How does an antibody hold a surface that mixes charged side chains with exposed backbone? The site on this target, a secreted protein, spans strands and loops where glutamates and arginines lie among glycines and a few nonpolar residues. Charged groups give up water when buried and need partners in return, while glycines offer no side chain to grip.

Target sequence: MTLPIGSYVVEIRTGRVGTLMGREGPYVQIRPLGGGREWDVEPDGVREATSAERLSAATAHVNARSRGEVP

Starting antibody Fv, heavy-chain and light-chain variable domains: VH: EVQLQQSGAELVKAGASVKLSCPASGLSPDLPLAHWVKQRPEQGLEWIGRINTLSGSTKFDPKFQGKATITADTSSNTAYLQLSSLTSEDTAVYYCARLEDGGLAYWGQGTTLTVSS VL: DIQMTQSSSSFSVSLGDRVTITCKATEDIRKYLAWYQQKPGSAPRLLISGASTLQTGVPSRFSGSGSGKDYTLSITSLQTEDVATYYCQQDSKTPFTFGGGTKLEIK

Folding the sequences together gives this model.
């Protein structure tokens, strides 16, 4: 996987969307939308998020923030 | 040309704190992982920890928890190492380095810290 | 934590020799291993990453091999400029520990 840092990615096993933050040892680091603790995934377990997935995740985050469920 | 120009040598009294800096120039923005490594006189290399300079995320060797704090300034691409409650055991050369493709490919020149009583 | 052991702290060697430096991990590190060269008064220099990937500008007389817990750095036809201390480091799991180092000395 050669996506640039900042790319929207999805963890294949869970469907979790985040942004690619780095590569270290056997892992890539993914940051959840809106920030928070990064998590490690092996490169084969991650793919580039589709436009629909990026929009859906961004919309869900904005909606949660409007309802006060996240900062 | 990639350069990691570490701050100059420090002579500091026991019990004080010190903050060392490692600005990077010429480095790709896709290489955000900055590491700190300790080397005591005539001794081997010890990994202290690293920071992602874009996210601020850190990882440390547990034996440096409470001794070392690693921070970064994203806009200046600078990593910092702060050492607290200094003792003679902290007298060492401190290197910063940047990770590329599975290895610490770029190294600073090292900062010599001498802790006096 | 993964401990990295370099069984020899020093070797006394002759120019032109083949030298093999070993590094052993306490658990499988899946080839997430790097080798560094350090000369007195200088920062370490990355030679090999991923157990066997030679870095740009490193002479081809250097090579790395190994898998699992056991790794080697080989230098063929030793040159005077190869007199240095060599460290392994694993990047399989934090903390990313170094081996104790192996110093080469010309006899």
């Amino acid at each position: 996987m050669t996506l640039p840092i900042g790319s929207y990615v999805v963890e294949i096993r869970t469907g979790r969307v985040g942004t690619l933050m780095g590569r270290e040892g056997p892992y890539v680091q993914i940051r959840p939308l809106g920030g928070g603790r990064e998590w490690d995934v092996e490169p084969d377990g991650v793919r580039e998020a589709t436009s629909a997935e990026r929009l859906s995740a961004a919309t869900a985050h904005v909606n949660a923030r409007s309802r006060g469920e996240v900062p | 040309e990639v350069q990691l120009q570490q701050s100059g040598a420090e002579l500091v009294k026991a019990g004080a704190s010190v903050k060392l800096s490692c600005p990077a120039s010429g480095l790709s923005p896709d290489l955000p992982l900055a590491h700190w490594v300790k080397q005591r006189p005539e001794q081997g290399l010890e990994w202290i920890g690293r920071i992602n300079t874009l996210s601020g995320s850190t990882k440390f060797d547990p034996k440096f928890q409470g001794k070392a704090t690693i921070t970064a300034d994203t806009s200046s691409n600078t990593a910092y190492l702060q050492l607290s409650s200094l003792t003679s055991e902290d007298t060492a050369v401190y290197y910063c380095a940047r990770l590329e493709d599975g290895g610490l490919a770029y190294w600073g020149q090292g900062t010599t810290l001498t802790v006096s009583s | 934590d993964i401990q990295m052991t370099q069984s020899s702290s020093s070797f006394s060697v002759s120019l032109g020799d083949r030298v093999t430096i070993t590094c052993k991990a306490t658990e499988d590190i899946r080839k997430y291993l790097a080798w560094y060269q350090q000369k007195p008064g200088s920062a370490p220099r990355l030679l090999i990453s991923g157990a066997s990937t030679l870095q740009t500008g490193v002479p081809s007389r250097f090579s790395g091999s190994g898998s699992g817990k056991d790794y080697t750095l080989s230098i063929t036809s030793l040159q005077t400029e190869d007199v240095a201390t060599y460290y392994c480091q694993q990047d399989s799991k934090t903390p990313f520990t170094f081996g104790g180092g192996t110093k080469l000395e010309i006899k």

Numbering runs sequentially along each chain rather than by an antibody scheme. All structures and binding outcomes here are computer predictions, not measurements.

## Design 1

Q: What does heavy-chain L33I/A34S with light-chain T94H do to predicted affinity?

A: It lowers it. Heavy-chain Leu33, in CDR-H1, starts out grazing target Arg23 and Glu24, while the other two positions make no stable contact. The variant cannot be placed reliably on the target, so the cause is unclear. The starting antibody remains the working design.

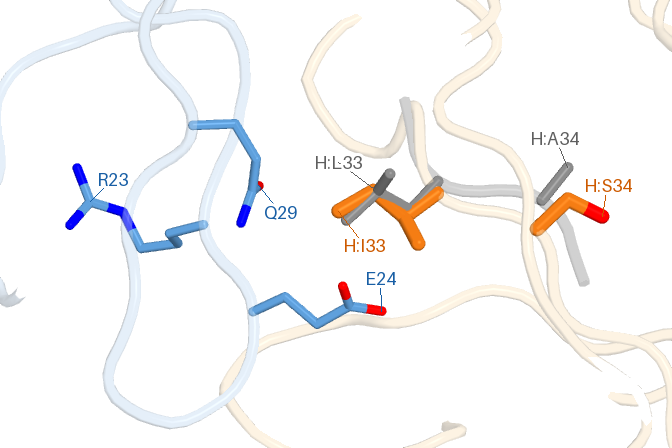
Heavy-chain L33I/A34S near target Arg23, Glu24 and Gln29, with old side chains gray, new ones orange and target residues blue. Dashes in these pictures mark polar contacts in a single prediction; the text counts only contacts that most of the models share.

## Design 2

Q: Would heavy-chain P32A/R50D/S55K strengthen the modelled grip?

A: No, it weakens it greatly. Originally, heavy-chain Pro32 rests against target Ile5, Arg50 forms a salt bridge with target Glu24, and Ser55 hydrogen-bonds to target Glu38. An aspartate facing Glu24 could turn attraction into repulsion, but the new pose is uncertain and no substitution can be singled out.

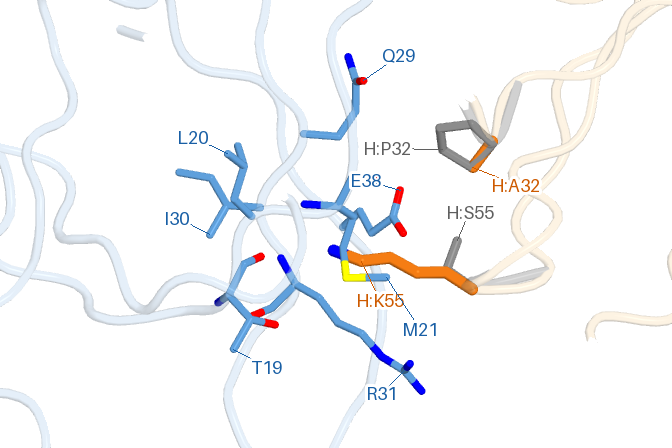
Heavy-chain P32A/S55K laid onto the earlier pose, near target residues including Met21, Arg31 and Glu38.

## Design 3

Q: Is heavy-chain L33Y/L99Q with light-chain F96L predicted to bind worse than the working design?

A: Yes, worse. Heavy-chain Leu99 in CDR-H3 and light-chain Phe96 in CDR-L3 both lie against target Glu24, with heavy-chain Leu33 at its edge. Changing all three may disturb the fit around that glutamate, though no dependable pose emerges to show it.

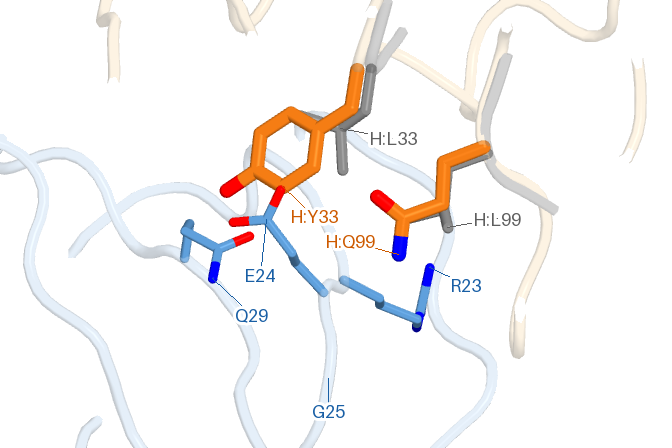
Heavy-chain L33Y/L99Q laid onto the earlier pose, near target Arg23, Glu24, Gly25 and Gln29.

## Design 4

Q: Is light-chain D91Y an improvement in predicted binding?

A: Yes, an improvement. Both the old aspartate and the new tyrosine in CDR-L3 touch target Gly25, so the contacts alone do not explain it. In this setting, a flat ring may cover the glycine better than a carboxylate that prefers water. D91Y enters the working design.

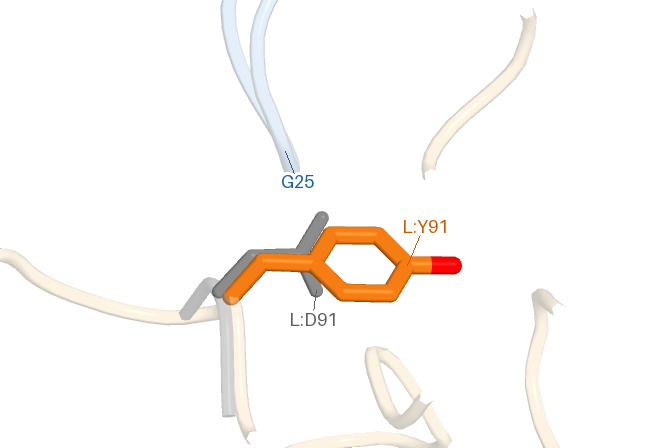
Light-chain D91Y beside target Gly25.

## Design 5

Q: What does heavy-chain R50K do to predicted affinity?

A: It lowers it. Lysine keeps the CDR-H2 salt bridge to target Glu24, and heavy-chain His35 and Leu99 gain contacts there, but heavy-chain Lys59 loses its bridges to target Glu24 and Asp40. Positive charge alone seems insufficient: arginine's broad, flat tip may pair better with the carboxylate. Arg50 stays.

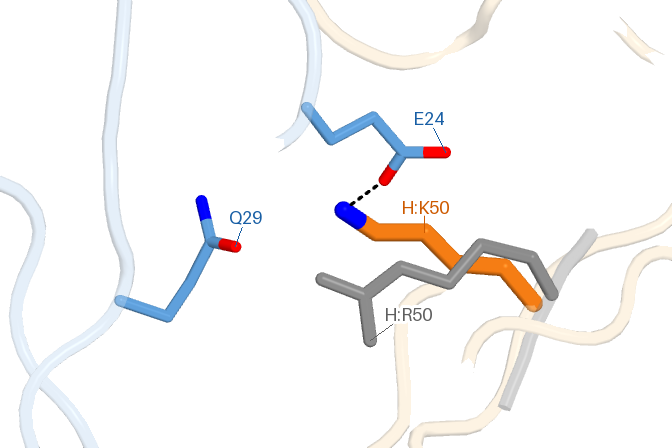
Heavy-chain R50K near target Glu24 and Gln29.

## Design 6

Q: Would heavy-chain S57A tighten the modelled hold on the target?

A: No, it stays roughly where it was. This CDR-H2 position trades a hydrogen bond to target Glu38 for simple contact, and heavy-chain Leu99 settles against target Glu24. The bond may be worth little because water can replace it. Ser57 is retained.

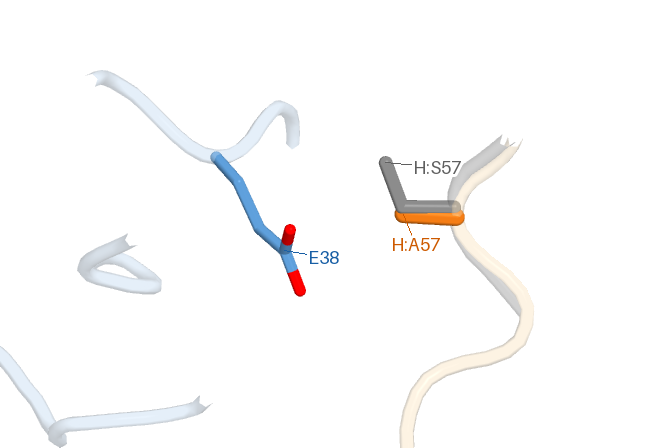
Heavy-chain S57A beside target Glu38.

## Design 7

Q: Is heavy-chain L99Y predicted to bind worse than the working design?

A: No, they are comparable. Leucine only skims target Arg23 and Glu24 here, whereas tyrosine lies against Glu24 and hydrogen-bonds to the backbone of target Gly25. Heavy-chain His35 gains a hydrogen bond to Glu24 as heavy-chain Lys59 loses its bridge to it. These changes may cancel, and the working design stands.

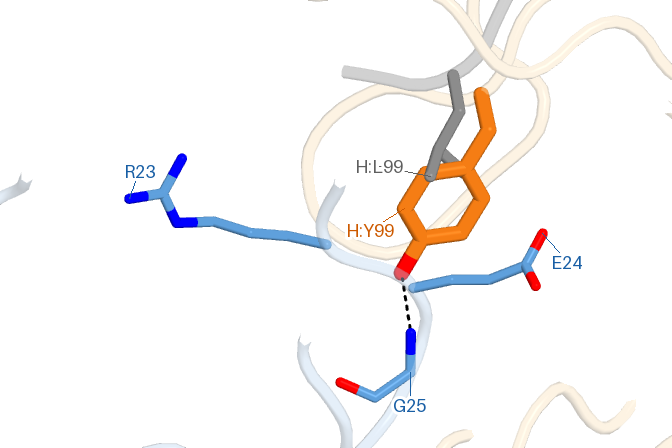
Heavy-chain L99Y near target Arg23, Glu24 and Gly25.

## Design 8

Q: Does heavy-chain L33H/S55G with light-chain F96W improve predicted binding?

A: No, it is on par. Heavy-chain His33 moves from leucine's contact with target Glu24 to touch target Gly22 and hydrogen-bond to the Arg23 backbone. Heavy-chain Gly55 gives up serine's bond to target Glu38. Light-chain Trp96 meets Glu24 as phenylalanine does, while heavy-chain Arg50 loses packing there. Gains and losses could be masking each other, and nothing is carried forward.

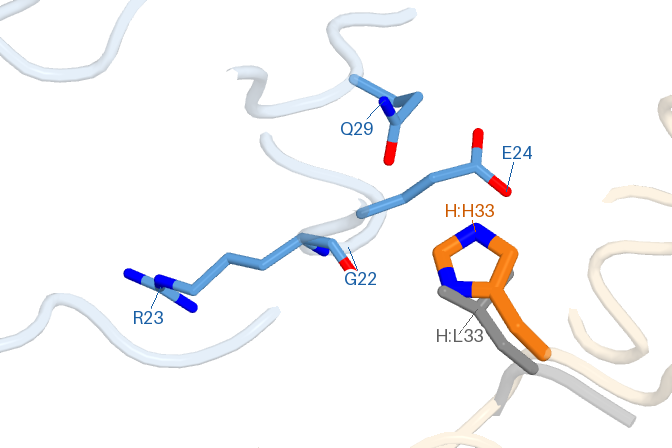
Heavy-chain L33H, one of this design's substitutions, near target Gly22, Arg23, Glu24 and Gln29.

## Design 9

Q: What does heavy-chain L33H alone do to predicted affinity?

A: It raises it. Histidine again reaches target Gly22 and the Arg23 backbone, and heavy-chain Pro32 and Leu54 replace Asp30 against target Ile5. A compact polar ring plausibly suits this strand because it can both cover backbone and hydrogen-bond, which leucine cannot. The accompanying substitutions in design 8 apparently offset that benefit. L33H joins the working design.

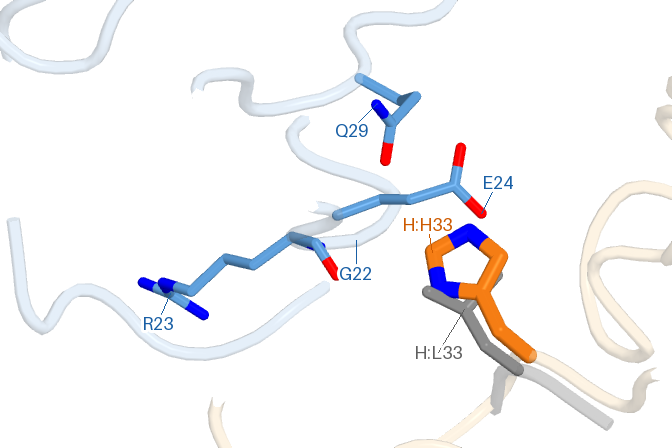
Heavy-chain L33H near target Gly22, Arg23, Glu24 and Gln29.

## Design 10

Q: With heavy-chain His33 in place, would heavy-chain S57A strengthen the modelled grip?

A: No, it is about unchanged. Serine both touches and hydrogen-bonds to target Glu38, and alanine keeps just the touch. The hydroxyl again looks dispensable, but the substitution is not adopted.

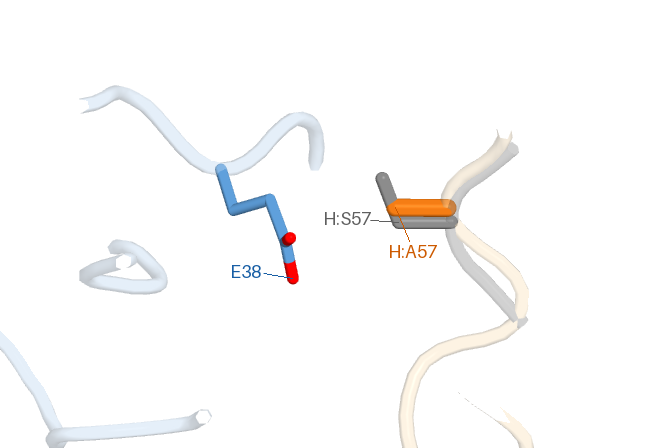
Heavy-chain S57A next to target Glu38.

## Design 11

Q: Is heavy-chain S57R a worse predicted binder than the working design?

A: Yes, worse. Arginine loses serine's hydrogen bond and lies along target Glu38 and Arg37, bringing two positive charges close. At target Ile5, heavy-chain Asp30 also replaces Leu54. Since alanine loses the same bond harmlessly, repulsion from Arg37 is the likelier cause.

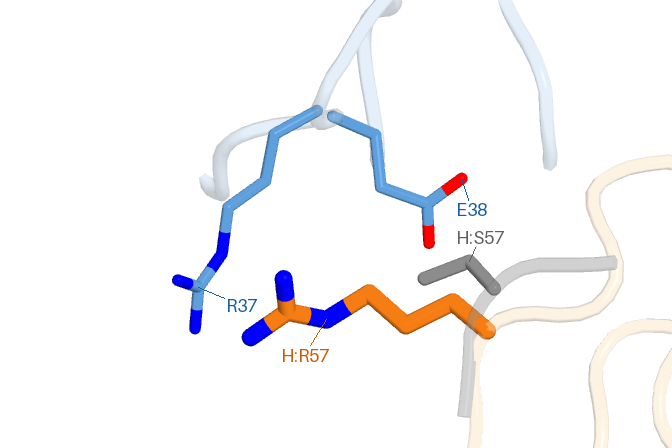
Heavy-chain S57R near target Arg37 and Glu38.

## Design 12

Q: Is heavy-chain S55G/S57A/L99Y an improvement in modelled binding?

A: Yes, it is. Heavy-chain Gly55 and Ala57 give up both serine bonds to target Glu38, though alanine still touches it. Heavy-chain Tyr99 keeps leucine's contact with target Glu24 and adds a bond to the Gly25 backbone, while heavy-chain His35 bonds to Glu24. Heavy-chain His33 loses its backbone bond, and Lys59 both salt bridges.

S57A and L99Y are each neutral alone in earlier settings, and S55G is never isolated, so the credit belongs to the set. Smaller CDR-H2 side chains may let the tyrosine seat better. All three enter the working design.

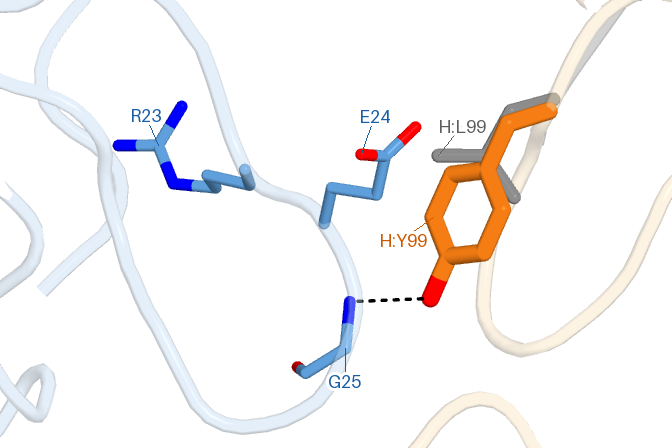
Heavy-chain L99Y, one of this design's substitutions, near target Arg23, Glu24 and Gly25.

## Design 13

Q: What does the light-chain reversion Y91D do to predicted affinity?

A: It leaves it about the same. Tyrosine rests on target Gly25, whereas aspartate only brushes Gly25 and Pro26. The earlier advantage of tyrosine evidently depends on context, perhaps because heavy-chain Tyr99 now also holds Gly25. Light-chain Tyr91 stays.

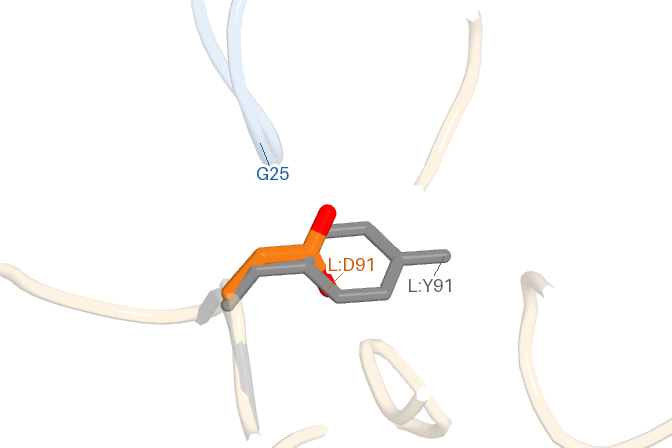
Light-chain Y91D beside target Gly25.

## Design 14

Q: Would heavy-chain P29M strengthen the modelled grip?

A: No, it holds roughly steady. Proline and methionine alike make only glancing contact with target Ile5, so this CDR-H1 position is probably too peripheral for a longer nonpolar side chain to help. Pro29 is kept.

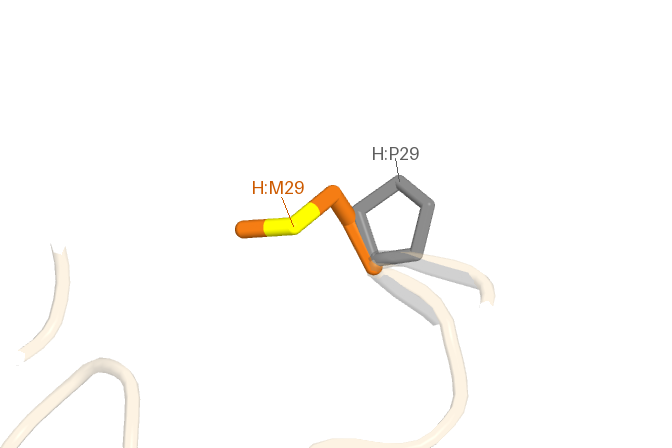
Heavy-chain P29M, with no target residue near enough to be drawn.

## Design 15

Q: Is light-chain Y91F/S92N/F96L predicted to bind worse than the working design?

A: No, they are comparable. Light-chain Phe91 and Leu96 loosen the contacts with target Gly25 and Glu24 respectively, and Asn92, like serine, just skims target Pro26 and Tyr27. Heavy-chain Lys59 regains its bridge to target Asp40. That may compensate, or CDR-L3 may simply be tolerant here. The working design is unchanged.

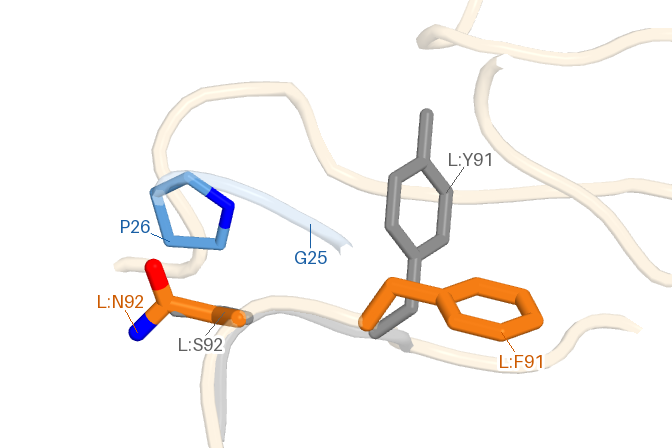
Light-chain Y91F/S92N near target Gly25 and Pro26.

## Design 16

Q: Does heavy-chain A57K improve predicted binding?

A: No, it is a step backward. Lysine keeps alanine's contact with target Glu38 and bonds to its backbone. Heavy-chain His33, Asn52 and Lys59 also gain polar links to target Gln29, Glu38 and Asp40 respectively. These additions do not explain a decline, but the arginine result suggests that positive charge suits this position poorly. Ala57 remains.

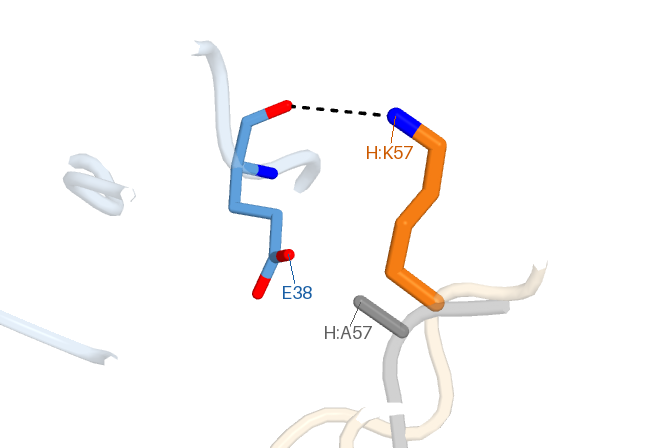
Heavy-chain A57K beside target Glu38.

## Design 17

Q: What does heavy-chain A57W do to predicted affinity?

A: It leaves it essentially unchanged. Tryptophan extends alanine's contact across target Gly36, Arg37 and Glu38, and light-chain Arg30 gains a hydrogen bond to target Tyr27. Bulk is accommodated without reward, which points to charge rather than size as the trouble with lysine and arginine. The substitution is not kept.

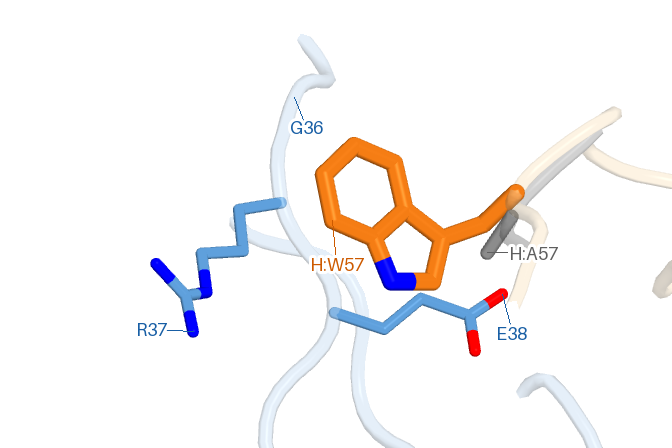
Heavy-chain A57W along target Gly36, Arg37 and Glu38.

## What the target wants

The best overall is design 12, carrying heavy-chain L33H/S55G/S57A/L99Y and light-chain D91Y. It is predicted to bind far better than the starting antibody, with a confidently modelled interface.

Final sequence: VH: EVQLQQSGAELVKAGASVKLSCPASGLSPDLPHAHWVKQRPEQGLEWIGRINTLGGATKFDPKFQGKATITADTSSNTAYLQLSSLTSEDTAVYYCARYEDGGLAYWGQGTTLTVSS VL: DIQMTQSSSSFSVSLGDRVTITCKATEDIRKYLAWYQQKPGSAPRLLISGASTLQTGVPSRFSGSGSGKDYTLSITSLQTEDVATYYCQQYSKTPFTFGGGTKLEIK

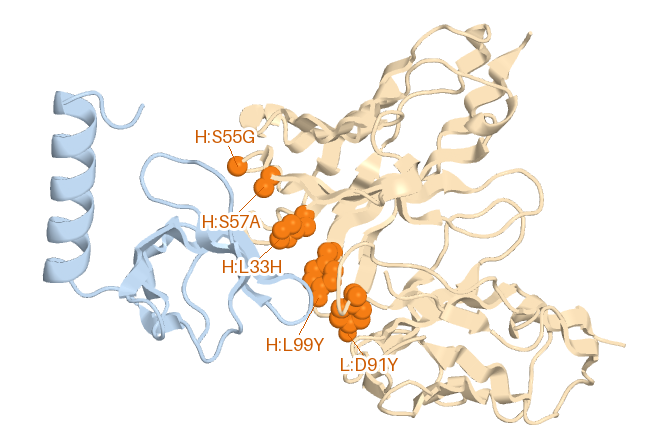
The final complex, with the target pale blue, the binder pale orange and side chains that differ from the start as orange spheres.

The predictions favor surrounding target Glu24 with a salt bridge from heavy-chain Arg50, a hydrogen bond from heavy-chain His35, and rings from heavy-chain His33 and Tyr99 and light-chain Phe96. They also favor rings over the target's glycines: heavy-chain His33 at Gly22, and light-chain Tyr32 and Tyr91 at Gly25, whose backbone bonds to heavy-chain Tyr99. Light-chain positions 91 and 96 appear flexible once the heavy-chain substitutions are present.

Around this center, heavy-chain Pro32 and Leu54 give target Ile5 nonpolar company, heavy-chain Asn52 bonds to the target Met21 backbone, and light-chain Arg30 touches target Pro26 and pairs with Glu42. These contacts are not tested individually.

Near target Glu38, the predictions favor an uncharged residue at heavy-chain position 57 and accept glycine at 55 in combination, with neither serine bond required. They disfavor lysine or arginine at 57 and replacing heavy-chain Arg50, even with lysine. Extra contacts alone are no promise of stronger predicted binding.